# Exploring antibody mutations against a Frankia anti-sigma factor antagonist

The target is an anti-sigma factor antagonist from Frankia.

Target sequence: MEPSVRVEVIGREAIVVHPVGDIDYSSLDPLREALLDARVAGVRDIVVDLAQVSFLDSQGLAVILFAHQRQRSAGGRLALRNLNEDAYRLLHVTNLTSVIEVDHGSAAAASGLATRRGA

Starting antibody Fv, with its heavy (H:) and light (L:) chains each numbered sequentially: VH: QVQLQQSGAELVRPGTSVKVSCKASGYDFTEYKIQWIKQRPGQGLEWIGVIYPGDGDTDYNANFKGKATLTADKSSSIVYMQLSSLTSDDSAVYFCARTRGPFANYLQYWGQGTTLTVSS VL: DVVMTQTPLSLPVSLGDQASISCSSSQSFDLDDGIYYLHWYLQKPGQSPKLLIYKNSKRASGVPDRFSGSGSGTYFTLKISRVEAEDLGVYFCSQGWGNSITFGGGTKLEIK

Predicted starting complex, target first:
């Protein structure tokens, strides 16, 4: 599948970015450009939705981390959604599970999977 | 094909108001912001303001606050610009334009322009 | 606010010449990765502006490779390697931050 990025507008200051396919050294440019365009346009809140991502390597993760830092320094945020096991593992081995917020969405977050130990 | 089709030329008197339309087609109207640009005869381009058609939110160049009002009709995919209290300084060509990406600030698609003449 | 200055105001050329148009900005954008949000438009007589170059060096769809953009910081240049009749008109640079867009004053490319 050819790499691409779809942007879903939530409001004037919030978007969801949907990368598609592989995100690696040879294919990360569409994602990097979408995140930069959003920052220049003044978007404060970004969710990167990984549901359609086939593969994410350390180069792709670095693009997301740089965008996270950029959003945070501007008073906004960047969060990830729909991470698969490989993406969680990549965040874990890079010691970033406590740095990058994971957004579960309003309906999905109500399931009780996210926060309670007694579940 | 993305297209922006503007309403026709207007000849109006000073002190009145005018409403110019921009009909969008060929894309999801609610996903892209629409910009408005003024060009006086023989002069450069001046940004008027922007509208987000999805929720109707707007932002304006300070020089056009109180002069221009942008609205959108989602059911017809039309953006409107109303100019009030017209003077000869408002005589210009007015363009609507859409960005390349949903939040880009560079304008890929332009309407054909609407000429406004304010004549006493 | 950002002020953008174009030089020259008028650039007479012969067909086949190389042309160079400059744009300077009163303010540098603080981008860490070398990407500059400086754009170029061409407006032919009686027509709407058309996007030529975006993000300093990227050609818009259908724009011939004789058009190239370069520059950094506050100073940017549009070059046309071999001017053709269809290239005549007024060239504008622009920048924007947030919702606002600022345009340069324009450079008219015309026949000697």
């Amino acid at each position: 599948m050819e790499p691409s990025v779809r942007v879903e507008v939530i409001g004037r200051e919030a978007i969801v970015v949907h990368p598609v396919g592989d995100i690696d050294y040879s294919s990360l440019d569409p994602l990097r450009e979408a995140l930069l365009d959003a920052r220049v346009a003044g978007v404060r809140d970004i969710v990167v939705d990984l549901a359609q991502v086939s593969f994410l390597d350390s180069q792709g993760l670095a693009v997301i981390l740089f965008a996270h830092q950029r959003q945070r320094s501007a008073g906004g945020r960047l969060a990830l959604r729909n991470l698969n096991e490989d993406a969680y593992r990549l965040l874990h081995v890079t010691n970033l599970t406590s740095v990058i917020e994971v957004d579960h969405g309003s309906a999905a977050a109500a399931s009780g999977l996210a926060t309670r130990r007694g579940a | 094909q993305v297209q922006l089709q503007q309403s026709g030329a207007e000849l109006v008197r000073p002190g009145t108001s005018v409403k110019v339309s921009c009909k969008a087609s060929g894309y999801d109207f609610t996903e892209y912001k629409i910009q408005w640009i003024k060009q006086r005869p023989g002069q450069g381009l001046e940004w008027i303001g922007v509208i987000y058609p999805g929720d109707g939110d707007t932002d304006y160049n300070a020089n056009f606050k109180g002069k221009a009002t942008l609205t959108a009709d989602k059911s017809s995919s039309i953006v409107y610009m109303q100019l009030s209290s017209l003077t000869s300084d408002d005589s210009a060509v007015y363009f609507c334009a859409r960005t390349r990406g949903p939040f880009a600030n560079y304008l890929q698609y332009w309407g054909q322009g609407t000429t406004l003449t304010v004549s006493s | 606010d950002v002020v953008m200055t174009q030089t020259p105001l008028s650039l007479p050329v012969s067909l086949g010449d190389q042309a160079s148009i400059s744009c300077s900005s009163s303010q540098s954008f603080d981008l860490d990765d070398g990407i500059y949000y400086l754009h170029w438009y061409l407006q032919k007589p009686g027509q709407s502006p058309k996007l030529l170059i975006y993000k300093n060096s990227k050609r818009a769809s259908g724009v011939p490779d004789r058009f190239s953009g370069s520059g950094s910081g506050t100073y940017f240049t549009l070059k046309i390697s071999r001017v053709e009749a269809e290239d005549l008109g007024v060239y504008f640079c622009s920048q924007g931050w947030g919702n606002s867009i600022t345009f340069g004053g324009g450079t008219k490319l015309e026949i000697k």

All structures and binding outcomes described here are computed predictions, not measurements.

## 1. H:Y52L, H:D57Y and L:N99D

Computationally, the binder carrying H:Y52L, H:D57Y and L:N99D binds comparably to the starting design. The mutations trade an aromatic ring for leucine and an acid for tyrosine in CDR-H2, and add an acid to CDR-L3. Neither antibody can be placed reliably on the target, so contacts cannot explain the result. The starting design stays.

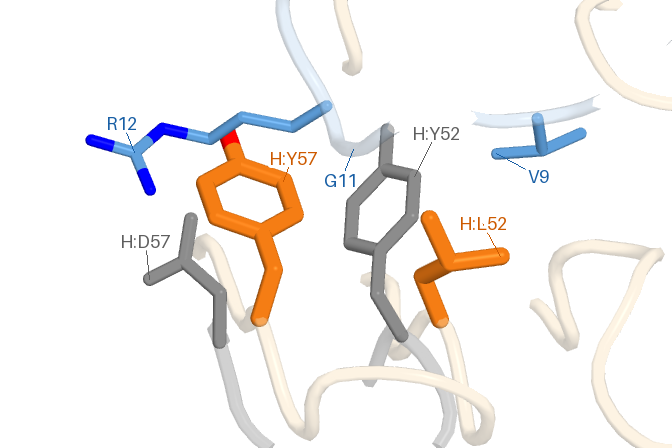
H:D57Y and H:Y52L are shown with target Val9, Gly11 and Arg12, with old side chains in gray, new ones in orange and target residues in blue. Only one of the repeated predictions is pictured each time, with dashes for its possible hydrogen bonds; the text counts only contacts that most of the models share.

## 2. H:D57L and L:Y37W

The candidate with H:D57L and L:Y37W has lower predicted affinity than the starting design. It removes a negative charge from CDR-H2 and enlarges an aromatic residue in CDR-L1. Its position on the target is uncertain, and either mutation could be responsible. Both are dropped.

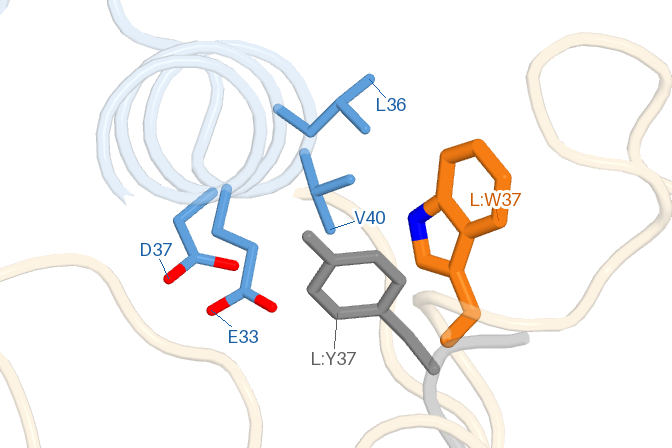
L:Y37W is shown with target Glu33, Leu36, Asp37 and Val40.

## 3. H:A104N

With H:A104N, the modelled complex appears as stable as the starting one. The new asparagine in CDR-H3 rests against target Asp37, whereas the alanine has no dependable placement to compare with. This contact brings no evident advantage, and the alanine stays.

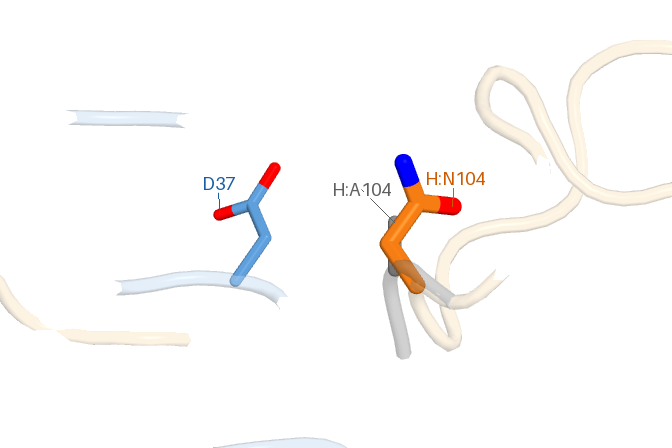
H:A104N is shown beside target Asp37.

## 4. H:E31K and L:D33P

The binder carrying H:E31K and L:D33P is computed to bind about as well as the starting design. The charge reversal in CDR-H1 leaves H:Lys31 just grazing target Val9, while L:Pro33 in CDR-L1 makes no consistent contact. Both seem too peripheral to matter much, and neither is kept.

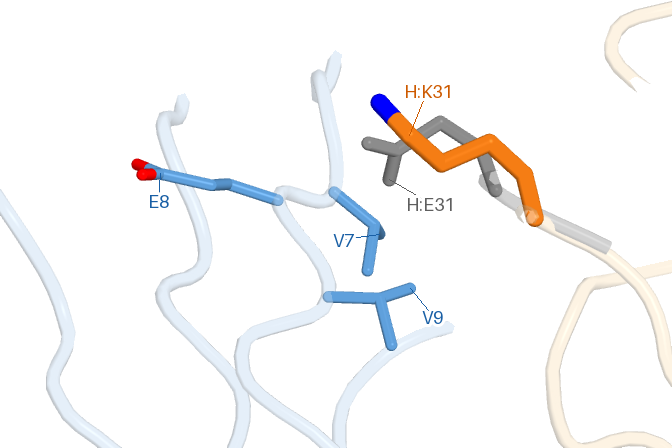
H:E31K is shown with target Val7, Glu8 and Val9.

## 5. H:F103N and L:D32L

Predicted affinity with H:F103N and L:D32L is lower than that of the starting design. A hydrophobic ring in CDR-H3 becomes a small polar amide, and an acid in CDR-L1 becomes hydrophobic. No trustworthy binding geometry emerges before or after, so the cause remains open. The candidate is set aside.

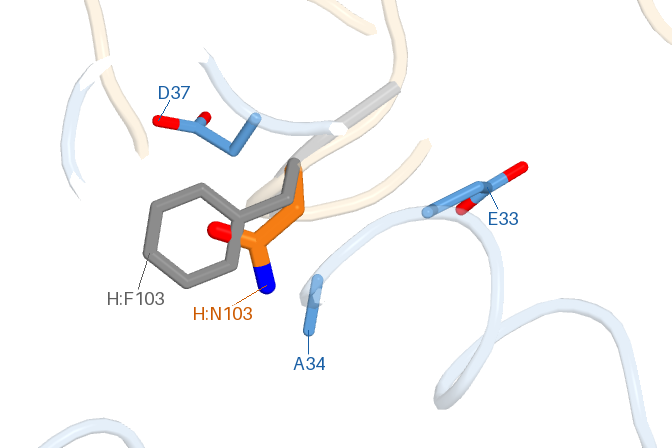
H:F103N is shown with target Glu33, Ala34 and Asp37, with the old binder superimposed on the new pose.

## 6. H:F103L and L:D32E

Carrying H:F103L and L:D32E, the modelled complex appears more stable than the starting one. Where the phenylalanine has no well-defined placement, H:Leu103 nestles against target Ile15, in a strand, and Ala38, in a helix. L:Glu32 only brushes target Ser73.

A branched aliphatic side chain plausibly suits this hydrophobic patch better than a flat ring or a polar amide, while glutamate keeps the light chain's charge and extends its reach. Their contributions cannot be separated. Both carry forward in what is now the best design so far.

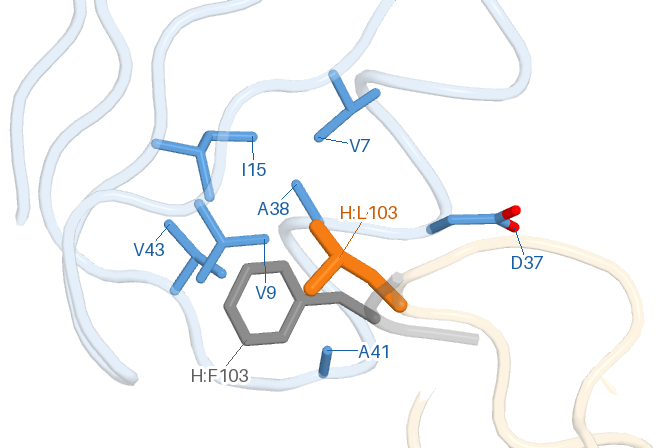
H:F103L is shown among target Val7, Val9, Ile15, Asp37, Ala38, Ala41 and Val43.

## 7. H:L103I, H:Y106F and L:K55R

Computationally, the binder with H:L103I, H:Y106F and L:K55R binds comparably to the best design so far. H:Ile103 keeps the leucine's contacts with target Ile15 and Ala38 and adds Asp37. In CDR-L2, L:Arg55 preserves the lysine's salt bridges to target Glu33 and Asp37 and also lies against Glu33.

However, H:Phe106 lacks the hydroxyl of H:Tyr106 and loses the hydrogen bond to target Asp37, and L:Tyr37 loses its bond to that residue's backbone. Added packing may offset the lost polar contacts. None of the mutations is kept.

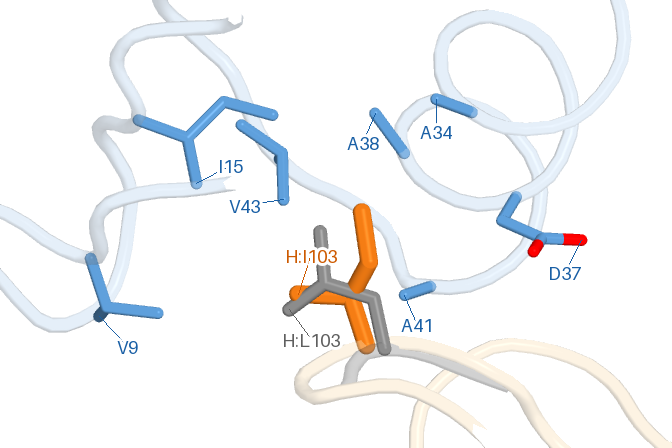
H:L103I is shown with target residues including Ile15, Asp37 and Ala38.

## 8. L:G96V and L:G98V

The candidate with L:G96V and L:G98V has predicted affinity similar to that of the best design so far. In CDR-L3, L:Val96 skims target Val40 just as the glycine does. L:Val98 meets target Gly42 but gives up the backbone-to-backbone hydrogen bond between L:Gly98 and target Val40. Elsewhere, L:Glu32 gains a salt bridge to target Arg70. The exchange seems roughly even, and both glycines stay.

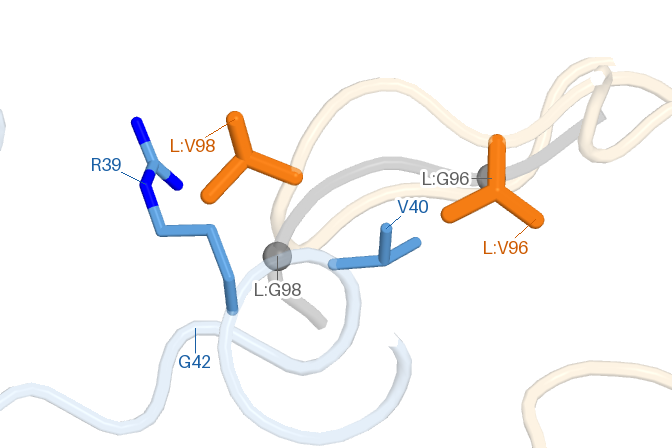
L:G98V and L:G96V are shown with target Arg39, Val40 and Gly42, with the old binder superimposed on the new pose.

## 9. H:A104P

With H:A104P, the modelled complex appears more stable than that of the best design so far. Alanine and proline both make only glancing contact with target Asp37, so the local contact does not explain the gain. The differences lie elsewhere: the backbone of H:Thr58 hydrogen-bonds to target Arg12, and L:Glu32 settles against target Arg32 in a salt bridge.

Proline restricts the backbone in a way that alanine and asparagine do not, and may hold CDR-H3 in a shape that seats both chains better. H:A104P carries forward.

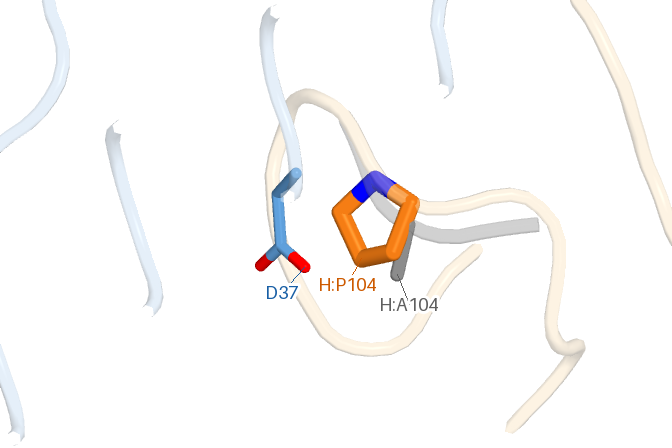
H:A104P is shown beside target Asp37.

## 10. H:L103Y

The binder carrying H:L103Y is computed to bind less favorably than the best design so far. The leucine contacts target Val7, Ile15, Asp37 and Ala38. The tyrosine retains Ile15 but exchanges the others for Val9, Ala41 and Val43. Although it finds hydrophobic neighbors, its larger, polar-tipped ring probably fits less well between strand and helix. H:Leu103 stays.

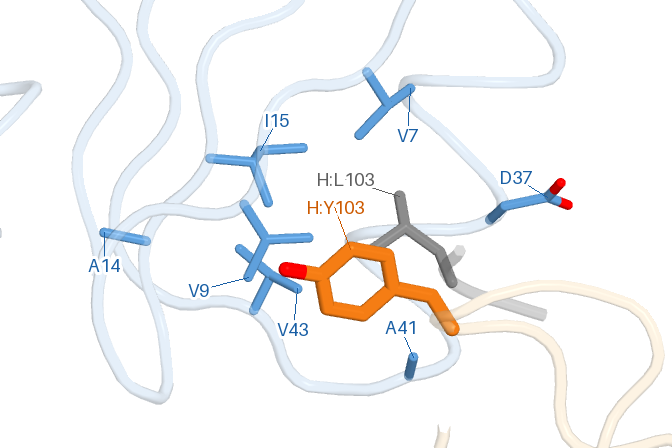
H:L103Y is shown with target residues including Val7, Val9, Ile15, Ala41 and Val43.

## 11. L:L31Y

Predicted affinity with L:L31Y is similar to that of the best design so far. The CDR-L1 leucine lightly touches target Leu36, Arg39 and Val40, whereas the tyrosine leans more fully on Val40 alone. Concentrating the contact in this way apparently adds little, and the leucine is retained.

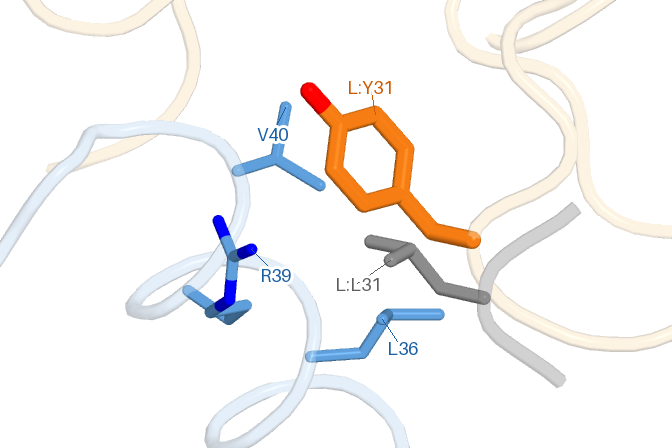
L:L31Y is shown with target Leu36, Arg39 and Val40.

## 12. L:W97S

Carrying L:W97S, the modelled complex appears as stable as that of the best design so far. The CDR-L3 tryptophan lies against target Arg39, while the much smaller serine only grazes Val40. Meanwhile, H:Asp59 gains a salt bridge to target Arg12, H:Pro104 closes on target Asp37, and L:Leu31 closes on target Val40. These adjustments may compensate for the missing ring. The mutation is not adopted.

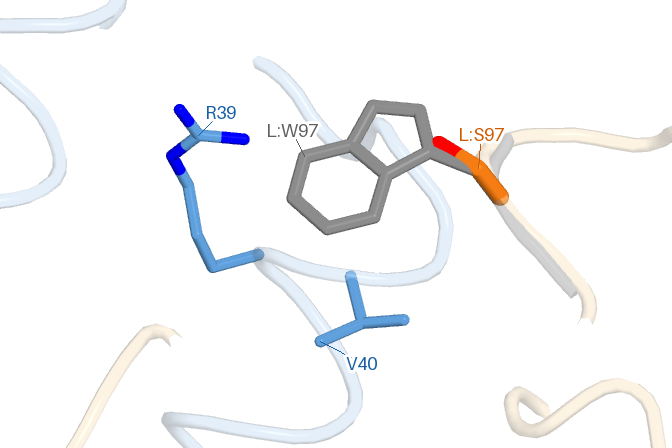
L:W97S is shown with target Arg39 and Val40.

## 13. H:E31W, H:D57I and L:Y54F

Computationally, the binder with H:E31W, H:D57I and L:Y54F binds less favorably than the best design so far. H:Trp31 spreads over target Arg6, Val7 and Glu8, where the glutamate only brushes Val9. H:Pro104 and L:Trp97 also gain contact with target Asp37 and Val40, respectively. The framework mutation L:Y54F involves no persistent contact before or after.

The likely cost is at target Arg12. H:Asp57 lies against it in a salt bridge, which the uncharged isoleucine replaces with contact to target Gly11. H:Tyr52 and H:Thr58 lose their hold on the arginine too. This suggests that extra hydrophobic contact cannot replace that network, though no mutation is tested alone. All are dropped.

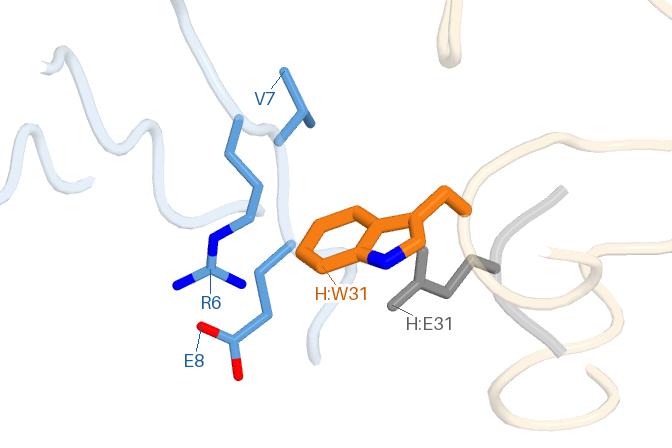
H:E31W is shown with target Arg6, Val7 and Glu8.

## 14. H:P102K, L:K55R and L:N99I

The candidate with H:P102K, L:K55R and L:N99I has lower predicted affinity than the best design so far. H:Lys102 keeps the proline's contact with target Val7, hydrogen-bonds to its backbone and reaches Val9. L:Arg55 reproduces the lysine's interactions with target Glu33 and Asp37, while L:Ile99 loses the asparagine's faint contact with target Arg12 and Ala41. Elsewhere, H:Asp59 gains a salt bridge to target Arg12, and L:Glu32 loses its close packing with target Arg32.

These contacts do not clearly explain the decline. Loss of proline's rigidity in CDR-H3 is one possibility. Nothing carries forward.

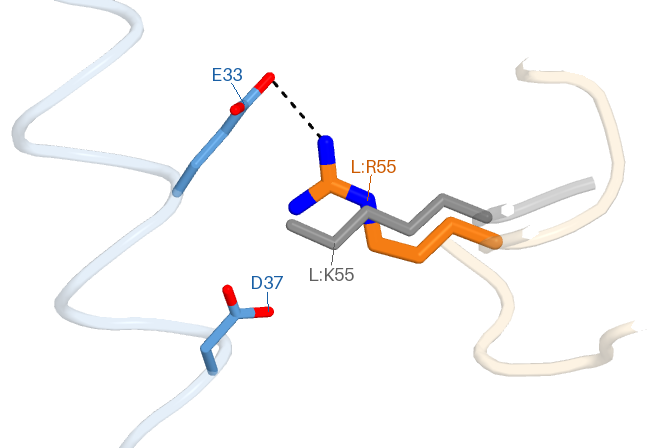
L:K55R is shown with target Glu33 and Asp37.

## 15. H:K33F, H:N105L and L:K58R

With H:K33F, H:N105L and L:K58R, the modelled complex appears more stable than that of the best design so far. In CDR-H1, H:Lys33 scarcely reaches target Ala41, whereas the phenylalanine sits against Val9 and Arg12. In CDR-H3, H:Asn105 has no regular partner, whereas the leucine covers target Asp37, Val40 and Ala41. L:Arg58 maintains the lysine's salt bridge to target Glu33.

H:Tyr52 shifts from target Arg12 to Val9 and Gly11, hydrogen-bonding to the Val9 backbone. H:Thr58 loses its bond to target Arg12, and H:Leu103 its contact with target Ile15. The gain plausibly comes from burying more hydrophobic surface and removing a positive charge near the target arginine, but the credit belongs to the group. All three mutations are kept.

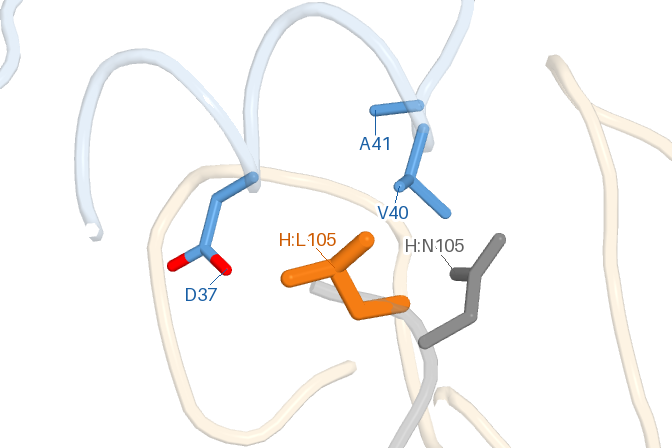
H:N105L is shown with target Asp37, Val40 and Ala41.

## 16. L:G96V

The binder carrying L:G96V alone is computed to bind comparably to the best design so far. As in candidate 8, glycine and valine both sit at the fringe of target Val40. The added side chain finds no new partner, and the glycine stays.

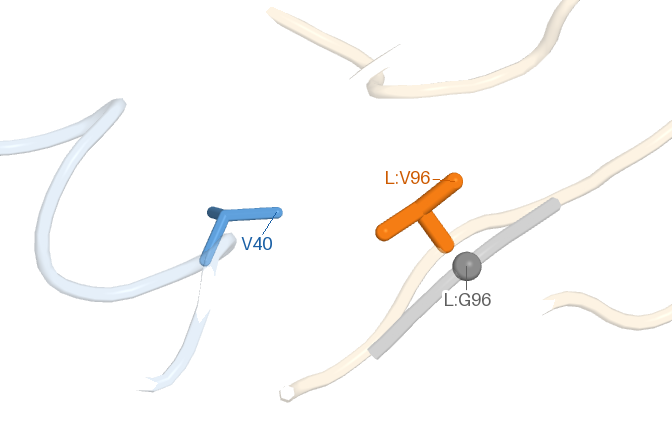
L:G96V is shown beside target Val40.

## 17. L:I35Y

Predicted affinity with L:I35Y is higher than that of the best design so far. The CDR-L1 isoleucine contacts only target Leu36. The tyrosine keeps that contact and extends along the helix to Arg32 and Glu33. Its broad ring and polar tip probably suit a surface where a hydrophobic residue borders long, charged side chains. The mutation is kept.

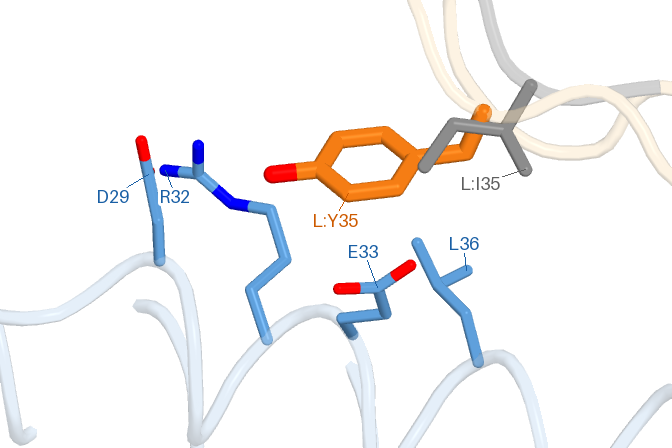
L:I35Y is shown with target Asp29, Arg32, Glu33 and Leu36.

## What this target wants from a binder

Candidate 17 is the best design overall, and it is predicted to bind far better than the starting antibody. It carries H:K33F, H:F103L, H:A104P, H:N105L, L:D32E, L:I35Y and L:K58R, and its interface is modelled with confidence.

Final sequence: VH: QVQLQQSGAELVRPGTSVKVSCKASGYDFTEYFIQWIKQRPGQGLEWIGVIYPGDGDTDYNANFKGKATLTADKSSSIVYMQLSSLTSDDSAVYFCARTRGPLPLYLQYWGQGTTLTVSS VL: DVVMTQTPLSLPVSLGDQASISCSSSQSFDLEDGYYYLHWYLQKPGQSPKLLIYKNSRRASGVPDRFSGSGSGTYFTLKISRVEAEDLGVYFCSQGWGNSITFGGGTKLEIK

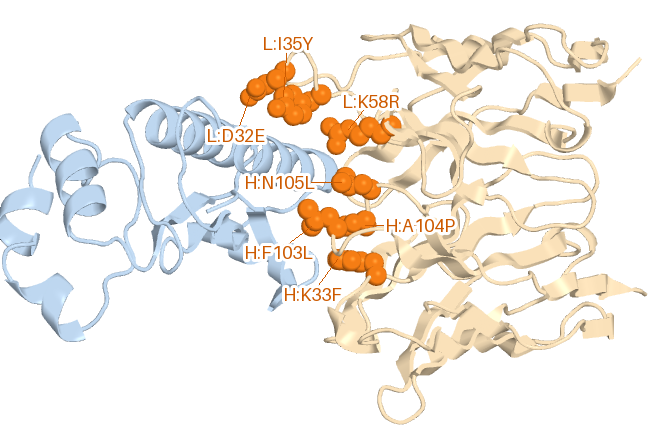
The whole final complex is shown with the target in pale blue, the binder in pale orange and the side chains that differ from the start as orange spheres.

The predictions favor an aliphatic, probably rigid CDR-H3 spanning the target's strands and helix. H:Leu103 and H:Leu105 together cover target Val7, Asp37, Ala38, Val40 and Ala41, supported by H:Pro102 and H:Pro104.

Around this center, they favor aromatic side chains. H:Phe33 and H:Tyr52 engage target Val9, Gly11 and Arg12 between them, L:Tyr35 lies along target Arg32, Glu33 and Leu36, and L:Tyr37 hydrogen-bonds to both the side chain and the backbone of target Asp37. Of the retained mutations, only H:A104P and L:I35Y show a predicted benefit in isolation.

Complementary charges complete the modelled interface. H:Asp57 and H:Asp59 pair with target Arg12, and L:Glu32 with target Arg32 and Arg70. L:Lys55 bridges target Glu33 and Asp37, and L:Arg58 also pairs with Glu33. L:Leu31, L:Trp97 and L:Gly98 make contacts around target Arg39 and Val40 but appear tolerant of change.

The predictions argue against a bulky ring in place of H:Leu103. Less certainly, because those mutations come in groups, they also argue against an aliphatic replacement for H:Asp57 or a lysine for H:Pro102. They favor adding well-fitted contact while preserving the hydrophobic center and the charge pairs around it.